# Shaping a Helical Minibinder for a PepSY Domain Protein

The target is a PepSY domain-containing protein from Bacteroidia, and the sequence shown may be one domain of it.

Target sequence: MRKLIILILALIPFISSCKKDKEADSNMQIREIAWNSLTEQSKSTVIIDWKQAPVTESTYNQKSVYAVVFKTSDDALLGPITVYVDILTKEVLGQALRD

Starting binder, 78 residues: SEEEKRKRQIKKLLRLLKMFIRMLKEVKAELKAVQAAQQAGQGPEEAAGEVEKLEAEKFMIKRAIQAIEDQIQALEAQ

The predicted pose of the binder on its target:
Amino acid sequence: MRKLIILILALIPFISSCKKDKEADSNMQIREIAWNSLTEQSKSTVIIDWKQAPVTESTYNQKSVYAVVFKTSDDALLGPITVYVDILTKEVLGQALRD
Amino acid sequence: SEEEKRKRQIKKLLRLLKMFIRMLKEVKAELKAVQAAQQAGQGPEEAAGEVEKLEAEKFMIKRAIQAIEDQIQALEAQ
């Protein structure tokens, strides 16, 4: 009786994590735009799957942007690559100075 | 050909990028050494001036790295 209840309770947190599909589709376009803006050299340093890169909203040069962060093998020295994509136009506006 | 000229230019920029990355490592190591000496009480006013100078060098090197990456990106977009 107690063993079966424990198994059910362990499964519930896993199921409640299943609401990411719509958000992932929206951010996937932004990730692709940011990724395609990188040089071949920069792409070669990225250690994550670009399809999973964090996307947050921020401000850059007084514009609303998506900030897309790519972790790299050089992060300890240089910091990650951050690409800014204009929320309205979807244009790449630039990169943060790596820090 | 124009494509091969562009590839040679990119290769030169990648070598320059490696040089600035090496310089950044050296400046960061020197900054750490100066800050360790400062914590040991050796000439705090002289150490503060040296830290400021090294921080400026570090910033300028990071700007150079960004500029080189921008140039490579522009050449790849041609």

The binder's two helices meet three patches on the target. Helix 1 gathers Leu24, Lys25 and Lys28 around target Leu77. On helix 2, Phe59, Lys62, Arg63 and Gln66 cover Leu97 in the target's tail, which ends in Arg98 and Asp99. Farther along, binder Ile72, Gln73 and Glu76 meet the start of a target helix at Thr39 and Glu40, while binder Leu14 rests against target Gln41.

All structures and binding outcomes here are computer predictions, not measurements. Each variant makes replacements in the current lead, which at first is the starting binder.

## The two ends of the site: target Thr39 and Leu77

What does Leu14Pro/Glu76Phe do to the starting binder?

Prediction: A large loss, so neither replacement is kept. The variant cannot be placed reliably on the target. Proline probably disturbs helix 1 where Leu14 meets target Gln41. Phenylalanine cannot reproduce the hydrogen bond from binder Glu76 to the backbone of target Glu40. Either change could be responsible.

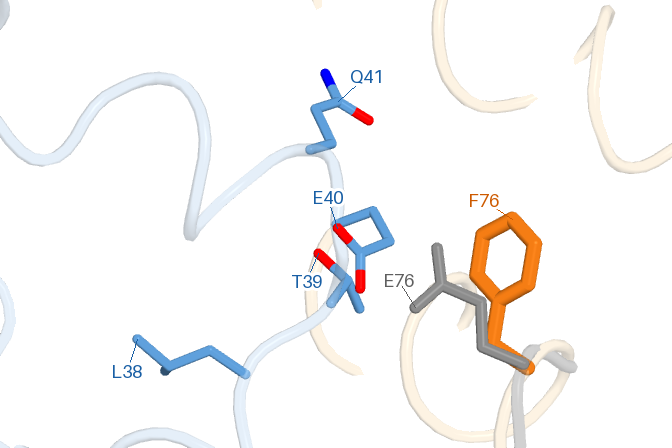
Glu76Phe beside target Thr39, Glu40 and Gln41, with the old side chain gray, the new one orange and target residues blue. Only one of the repeated predictions is pictured each time, with dashes for its possible hydrogen bonds; the description keeps to bonds found in a majority of the models.

How does Ile21Val/Ala47Gln/Lys62Leu fare?

Prediction: The calculation strongly disfavors it, and the starting binder stays. No dependable complex emerges. Binder Ile21 only grazes target Leu77 and Leu78, and Ala47 has no steady contact. Lys62 lies against target Leu97 and forms a salt bridge with target Asp99. Leucine gives up that charge pair, although its share of the loss is unknown.

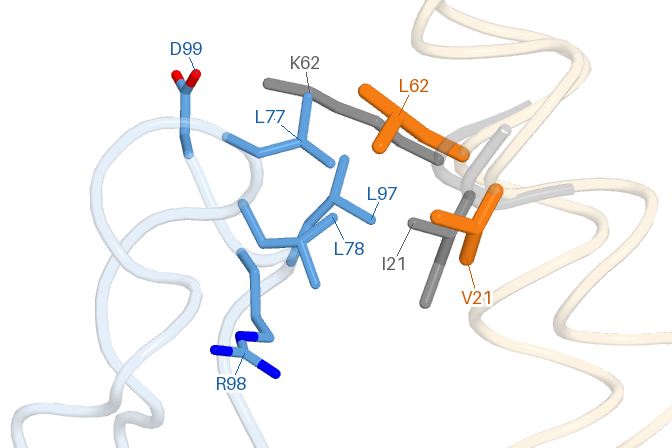
Lys62Leu and Ile21Val, overlaid on the earlier pose, near target Leu77, Leu97 and Asp99.

What follows from Lys25Arg/Arg63Tyr/Glu76Asp?

Prediction: Modelled binding is much weaker, and the variant is dropped. Its position on the target is uncertain. In the current lead, Lys25 touches target Leu77 and Arg63 touches target Leu97, and both replacements alter the shape offered to those leucines. Aspartate keeps the charge of Glu76 but may be too short to reach the backbone of target Glu40.

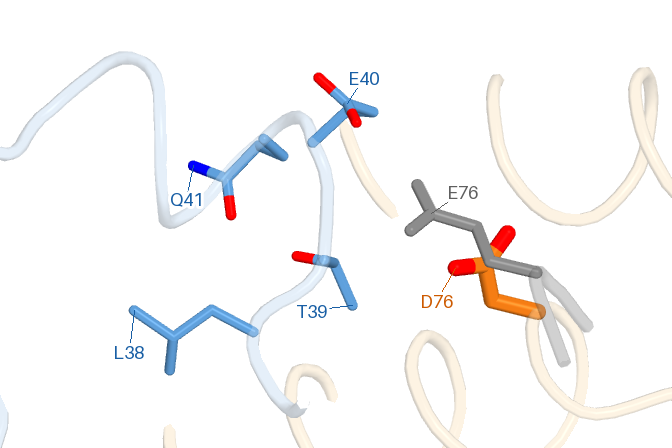
Glu76Asp beside target Leu38, Thr39, Glu40 and Gln41.

What happens with Leu17Arg/Ile21Val?

Prediction: Computed affinity rises, and this variant becomes the current lead. Binder Leu17 only brushes target Gln41, whereas Arg17 lies near target Arg98, a pairing of like charges that would normally be unfavorable. Val21 keeps a faint contact with target Leu77. These contacts do not explain the gain.

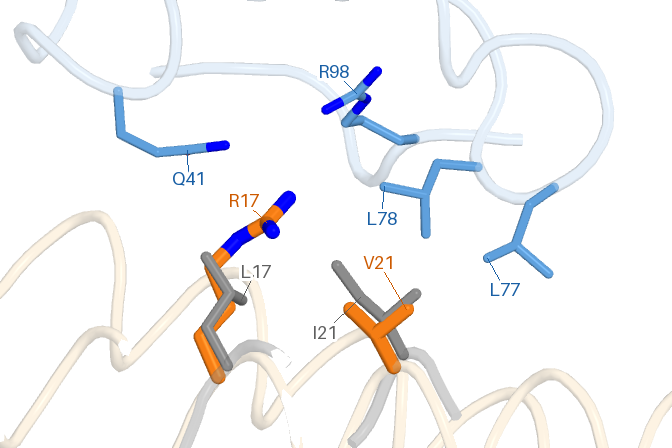
Leu17Arg and Ile21Val with target Gln41, Leu77, Leu78 and Arg98.

How does Arg17Gln/Lys28His/Glu76Tyr compare?

Prediction: It is expected to bind far worse, so it is set aside. Binder Lys28 donates hydrogen bonds to the backbone of target Ala76 and Leu77, while histidine merely rests against that leucine. Tyr76 loses the bond to the backbone of target Glu40 and hardly reaches target Thr39. Gln17 skims target Gln41.

Elsewhere, binder Leu24 gains contact with target Leu78, and binder Glu69 gains hydrogen bonds to target Thr39 and Ser42. These additions do not compensate, which suggests that the lost backbone bonds matter more.

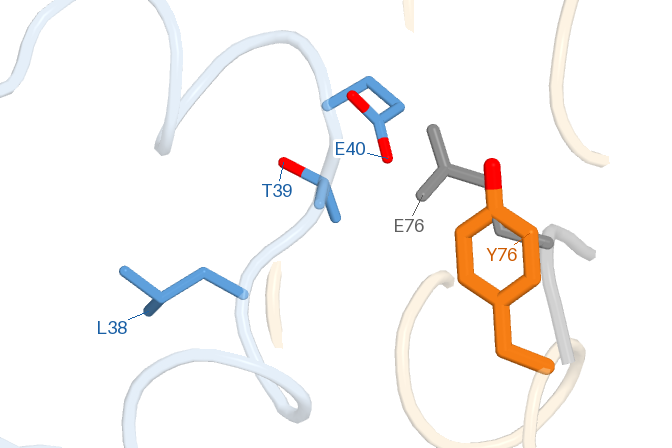
Glu76Tyr next to target Leu38, Thr39 and Glu40.

What is the effect of Phe59Trp/Ile72Tyr?

Prediction: Modelled affinity falls sharply, and the current lead stands. The calculation finds no convincing bound arrangement. Binder Phe59 already fits against target Leu97, and binder Ile72 against target Thr39, so one or both of the larger side chains may crowd the interface.

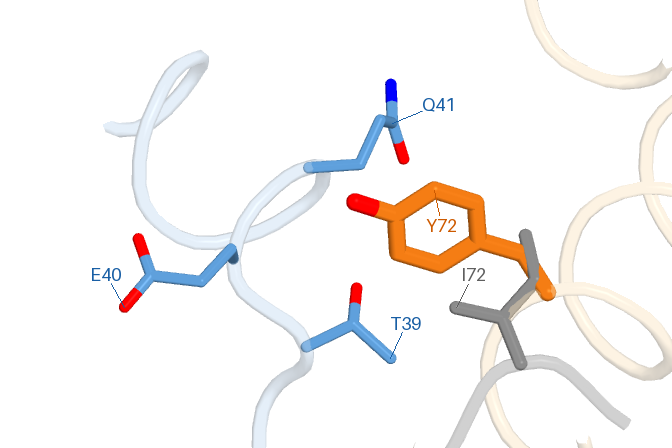
Ile72Tyr beside target Thr39, Glu40 and Gln41.

Where does Ala37Lys/Ile72Leu leave the design?

Prediction: The computed loss is large, and neither change carries forward. Binder position 37 has no steady contact before or after. Leu72 only grazes target Thr39 and Gln41, where isoleucine sits firmly against the threonine. Binder Phe59 and Lys62 also leave target Leu97, and Lys62 loses a hydrogen bond to the backbone of target Arg98, while binder Arg17 gains a salt bridge with target Asp74. Such scattered changes suggest that the whole binder shifts, perhaps because leucine branches at a different carbon from isoleucine.

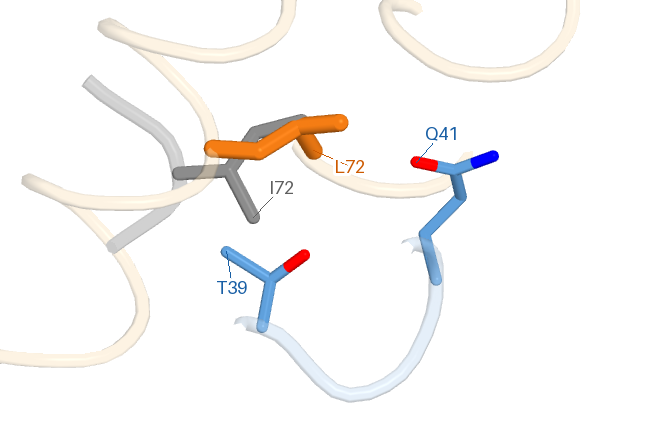
Ile72Leu with target Thr39 and Gln41.

## Around target Leu77 and the stretch from Ser37 to Glu40

What comes of Leu24Lys/Lys28Arg?

Prediction: The pair is heavily disfavored by the calculation and is discarded. It has no reliable placement. Lys24 puts a charge where leucine offers a nonpolar surface to target Leu77. Arg28 stays positive, but its broad, flat tip may not suit the backbone of target Ala76 and Leu77 as lysine's compact amine does.

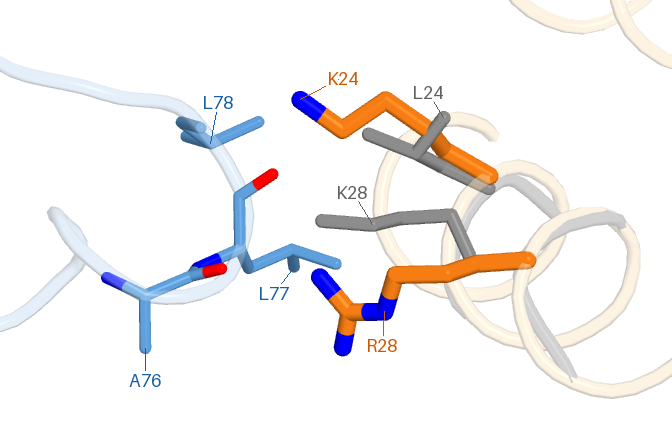
Lys28Arg and Leu24Lys, overlaid on the earlier pose, around target Ala76, Leu77 and Leu78.

How does the design respond to Leu24Val/Gln73Tyr?

Prediction: Computed binding is stronger, and both replacements enter the current lead. Val24 is smaller than leucine but preserves the nonpolar contact with target Leu77. Binder Gln73 hydrogen-bonds to the backbone of target Ser37, and tyrosine instead lies against that residue. The ring's broad surface may repay the lost bond, though neither replacement is tested alone.

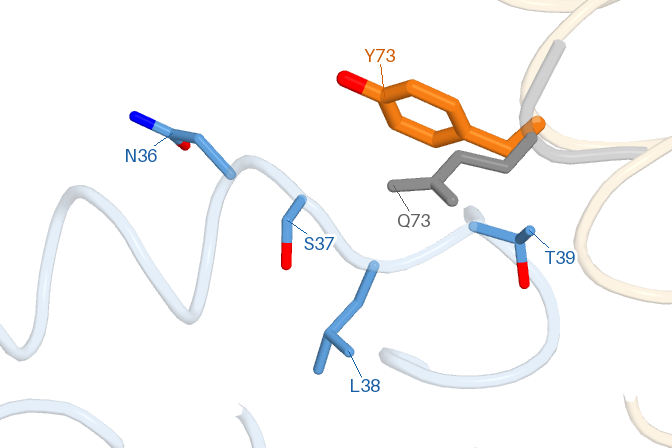
Gln73Tyr beside target Asn36, Ser37, Leu38 and Thr39.

What does Val21Ile/Glu76Leu change?

Prediction: Expected affinity drops steeply, so the current lead remains. The model cannot settle on a complex. Ile21 restores the starting residue at the fringe of target Leu77 and Leu78. Leu76 removes a negative charge near target Glu40, which might seem helpful, but also removes the hydrogen bond to its backbone. Exposed backbone NH groups at the start of a helix suit a carboxylate, and that benefit may outweigh the repulsion.

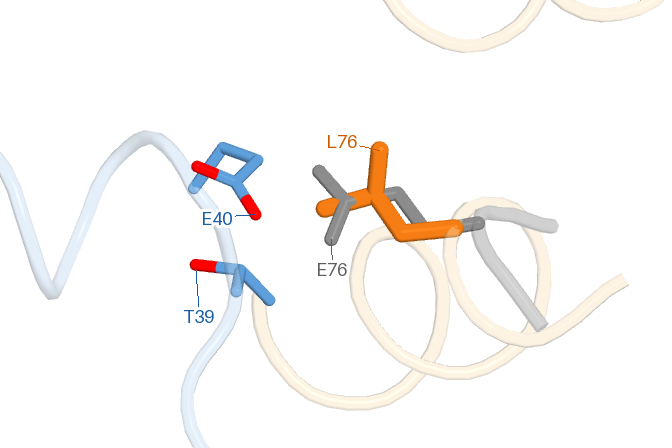
Glu76Leu, overlaid on the earlier pose, by target Thr39 and Glu40.

What results from Lys25Met/Lys28Trp?

Prediction: The variant is modelled to bind much worse and is not retained. Both new side chains touch target Leu77, and binder Tyr73 adds a contact with target Thr39. However, the hydrogen bonds from Lys28 to the backbone of target Ala76 and Leu77 disappear. As with histidine, contact from a ring appears to be a poor substitute for them.

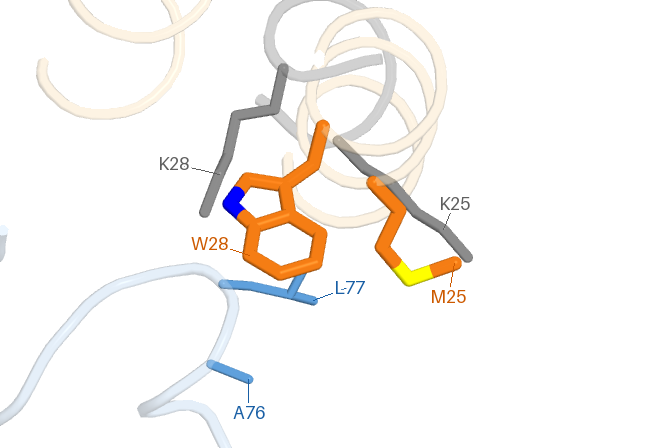
Lys28Trp and Lys25Met around target Ala76 and Leu77.

## The target's tail and its neighboring patches

How does Val24Tyr/Lys28Val/Lys62Gln perform?

Prediction: A large loss in computed binding leaves the current lead in place. No trustworthy pose is found. Tyr24 adds bulk beside target Leu77, and the Val28 side chain cannot hydrogen-bond to the backbone there. Gln62 lacks the charge that pairs lysine with target Asp99. With two patches altered, the causes cannot be separated.

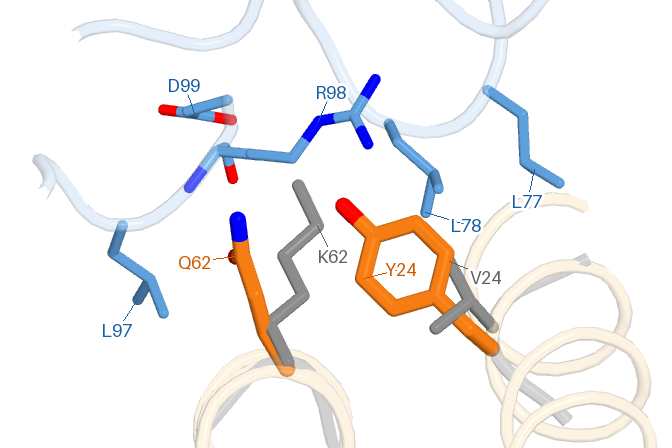
Lys62Gln and Val24Tyr, overlaid on the earlier pose, near target Leu77, Leu97 and Asp99.

What about Lys62Gly/Glu76Arg?

Prediction: Modelled binding is far weaker, and both changes are dropped. The bound position is unresolved. Glycine removes a side chain that reaches target Leu97, Arg98 and Asp99, and it may loosen helix 2. Arg76 could in principle attract target Glu40, but it cannot accept the backbone hydrogen bond as glutamate does.

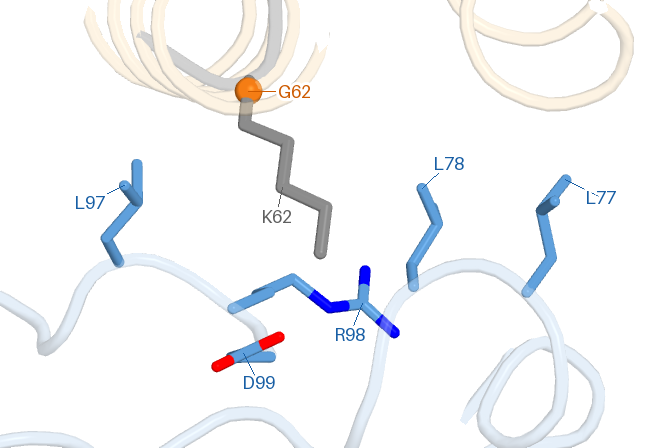
Lys62Gly, overlaid on the earlier pose, with target Leu97, Arg98 and Asp99.

What does Glu4Ala/Gln42Ile/Glu69Asp bring?

Prediction: The calculation favors it, making it the current lead. Binder positions 4, in helix 1, and 42, in the loop, have no steady target contact before or after. Asp69 keeps glutamate's light touch on target Thr39, Gln41 and Ser42 but no longer reaches target Gln95 or Arg98. Binder Gln66 regains contact with target Leu97, while binder Arg17 loses contact with target Gln41. The shorter side chain may let helix 2 settle differently, but the source of the gain is unclear.

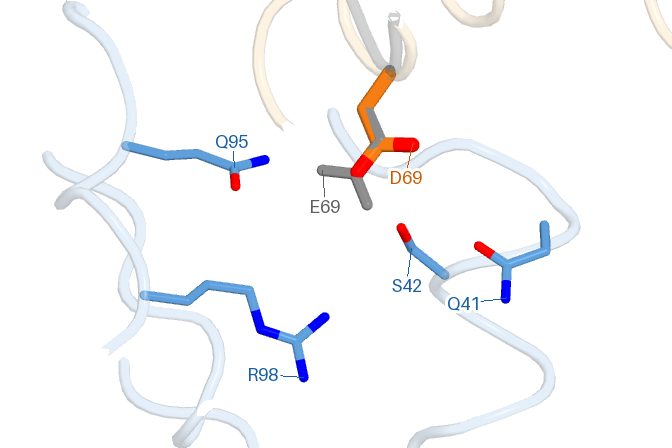
Glu69Asp among target Gln41, Ser42, Gln95 and Arg98.

How does Lys25Ile/Lys62Leu turn out?

Prediction: Computed affinity falls a long way, and the pair is not kept. The variant has no well-defined pose. Ile25 puts a stiff, branched side chain where a flexible one meets target Leu77. Leu62 forfeits the salt bridge to target Asp99 and the bond to the backbone of target Arg98. The loss could reflect the branching or the combination, so it does not show that Lys62 is essential.

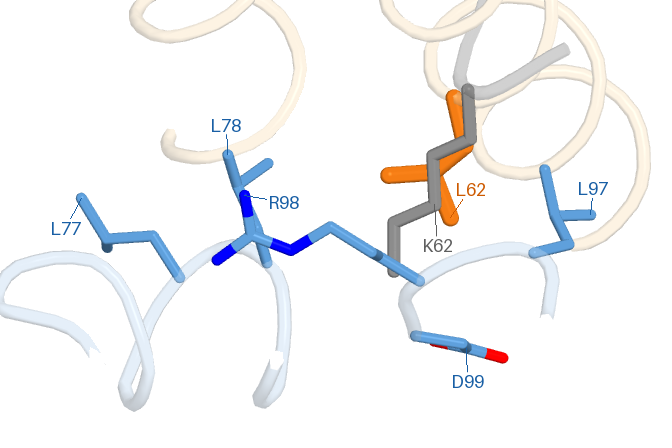
Lys62Leu near target Leu97, Arg98 and Asp99.

What is the outcome of Lys62Asn/Arg63Tyr/Asp69Tyr?

Prediction: It is strongly disfavored in the calculation, and the current lead holds. No credible complex is obtained. Asn62 and Tyr63 replace long, positive side chains that flank target Leu97. Tyr69 introduces a large ring near target Thr39, Gln41 and Ser42, where there may be too little room.

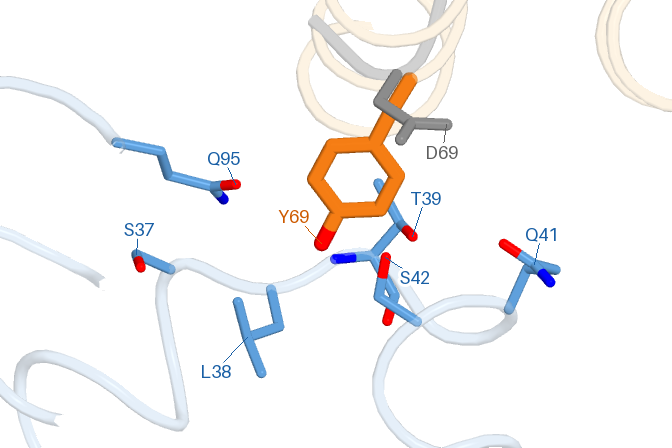
Asp69Tyr, overlaid on the earlier pose, beside target Thr39, Gln41, Ser42 and Gln95.

What happens with Lys25Ala/Arg63Met?

Prediction: Modelled binding is about the same, so the current lead is retained. Ala25 still touches target Leu77, and Met63 still lies against target Leu97. The original residues therefore seem to contribute through their hydrocarbon portions, with little need for their charges.

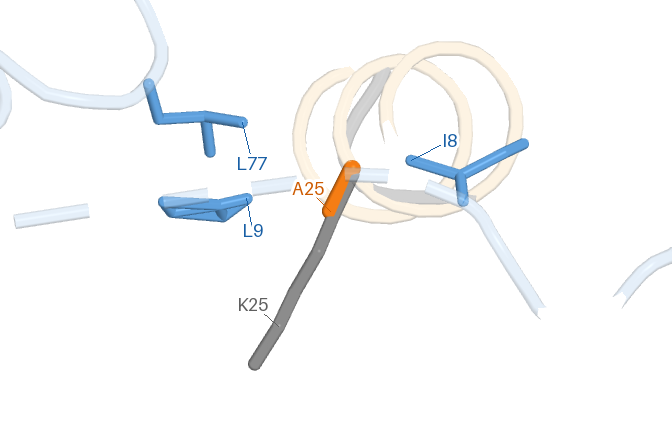
Lys25Ala, with the old binder overlaid on the new pose, shown with target Ile8, Leu9 and Leu77.

How does Lys25Ala/Ile61Leu/Lys62Leu fare?

Prediction: Expected affinity is essentially unchanged, and the variant is not adopted. Ala25 keeps its contact with target Leu77, and binder position 61 has no steady contact with either side chain. Leu62 loses lysine's polar bonds but rests against target Leu97 and Asp99, while binder Val24 slips off target Leu78.

Binder Lys58 now forms a salt bridge with target Asp99, plausibly standing in for Lys62. Since Lys62Leu also appears in two variants with large predicted losses, its tolerance seems to depend on the accompanying replacements.

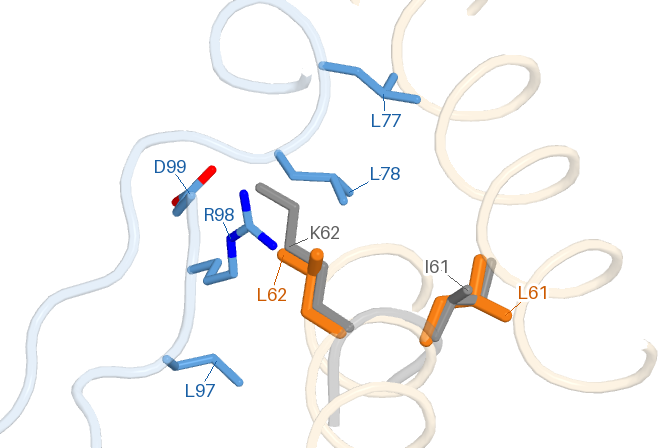
Lys62Leu and Ile61Leu with target Leu77, Leu78, Leu97, Arg98 and Asp99.

## The whole interface

The best design overall carries Glu4Ala/Leu17Arg/Ile21Val/Leu24Val/Gln42Ile/Glu69Asp/Gln73Tyr. It is predicted to bind far better than the starting binder, and its interface is modelled with confidence.

Final sequence: SEEAKRKRQIKKLLRLRKMFVRMVKEVKAELKAVQAAQQAGIGPEEAAGEVEKLEAEKFMIKRAIQAIDDQIYALEAQ

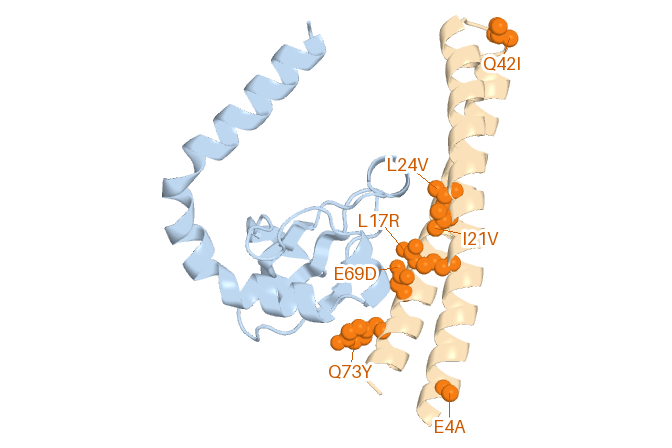
The final complex, with the target pale blue, the binder pale orange and side chains that differ from the start as orange spheres.

The predictions favor a binder that holds the target's backbone at both ends of the site. Binder Lys28 donates hydrogen bonds to target Ala76 and Leu77, and binder Glu76 accepts one from target Glu40. Every variant replacing either residue shows a large predicted loss, although always alongside other changes.

Between these anchors, the calculations favor hydrocarbon surfaces against the target's leucines. Binder Val24 meets target Leu77 and Leu78, helped by lysine or alanine at position 25. Binder Phe59, Lys62, Gln66 and arginine or methionine at position 63 surround target Leu97, with Gln66 also bonding to the backbone of target Gln95. A positive partner for target Asp99 appears useful, normally binder Lys62 and in one variant Lys58. Near the target helix, the favored set is binder Leu14 on target Gln41, Ile72 on target Thr39 and Tyr73 on target Ser37, with a small aspartate at binder position 69.

On this evidence from grouped replacements, the predictions argue against proline within helix 1, a charge or a large ring at binder position 24, extra bulk at 59 or 69, and reshaping Ile72. Most consistently, they disfavor trading the backbone hydrogen bonds of Lys28 and Glu76 for nonpolar contact.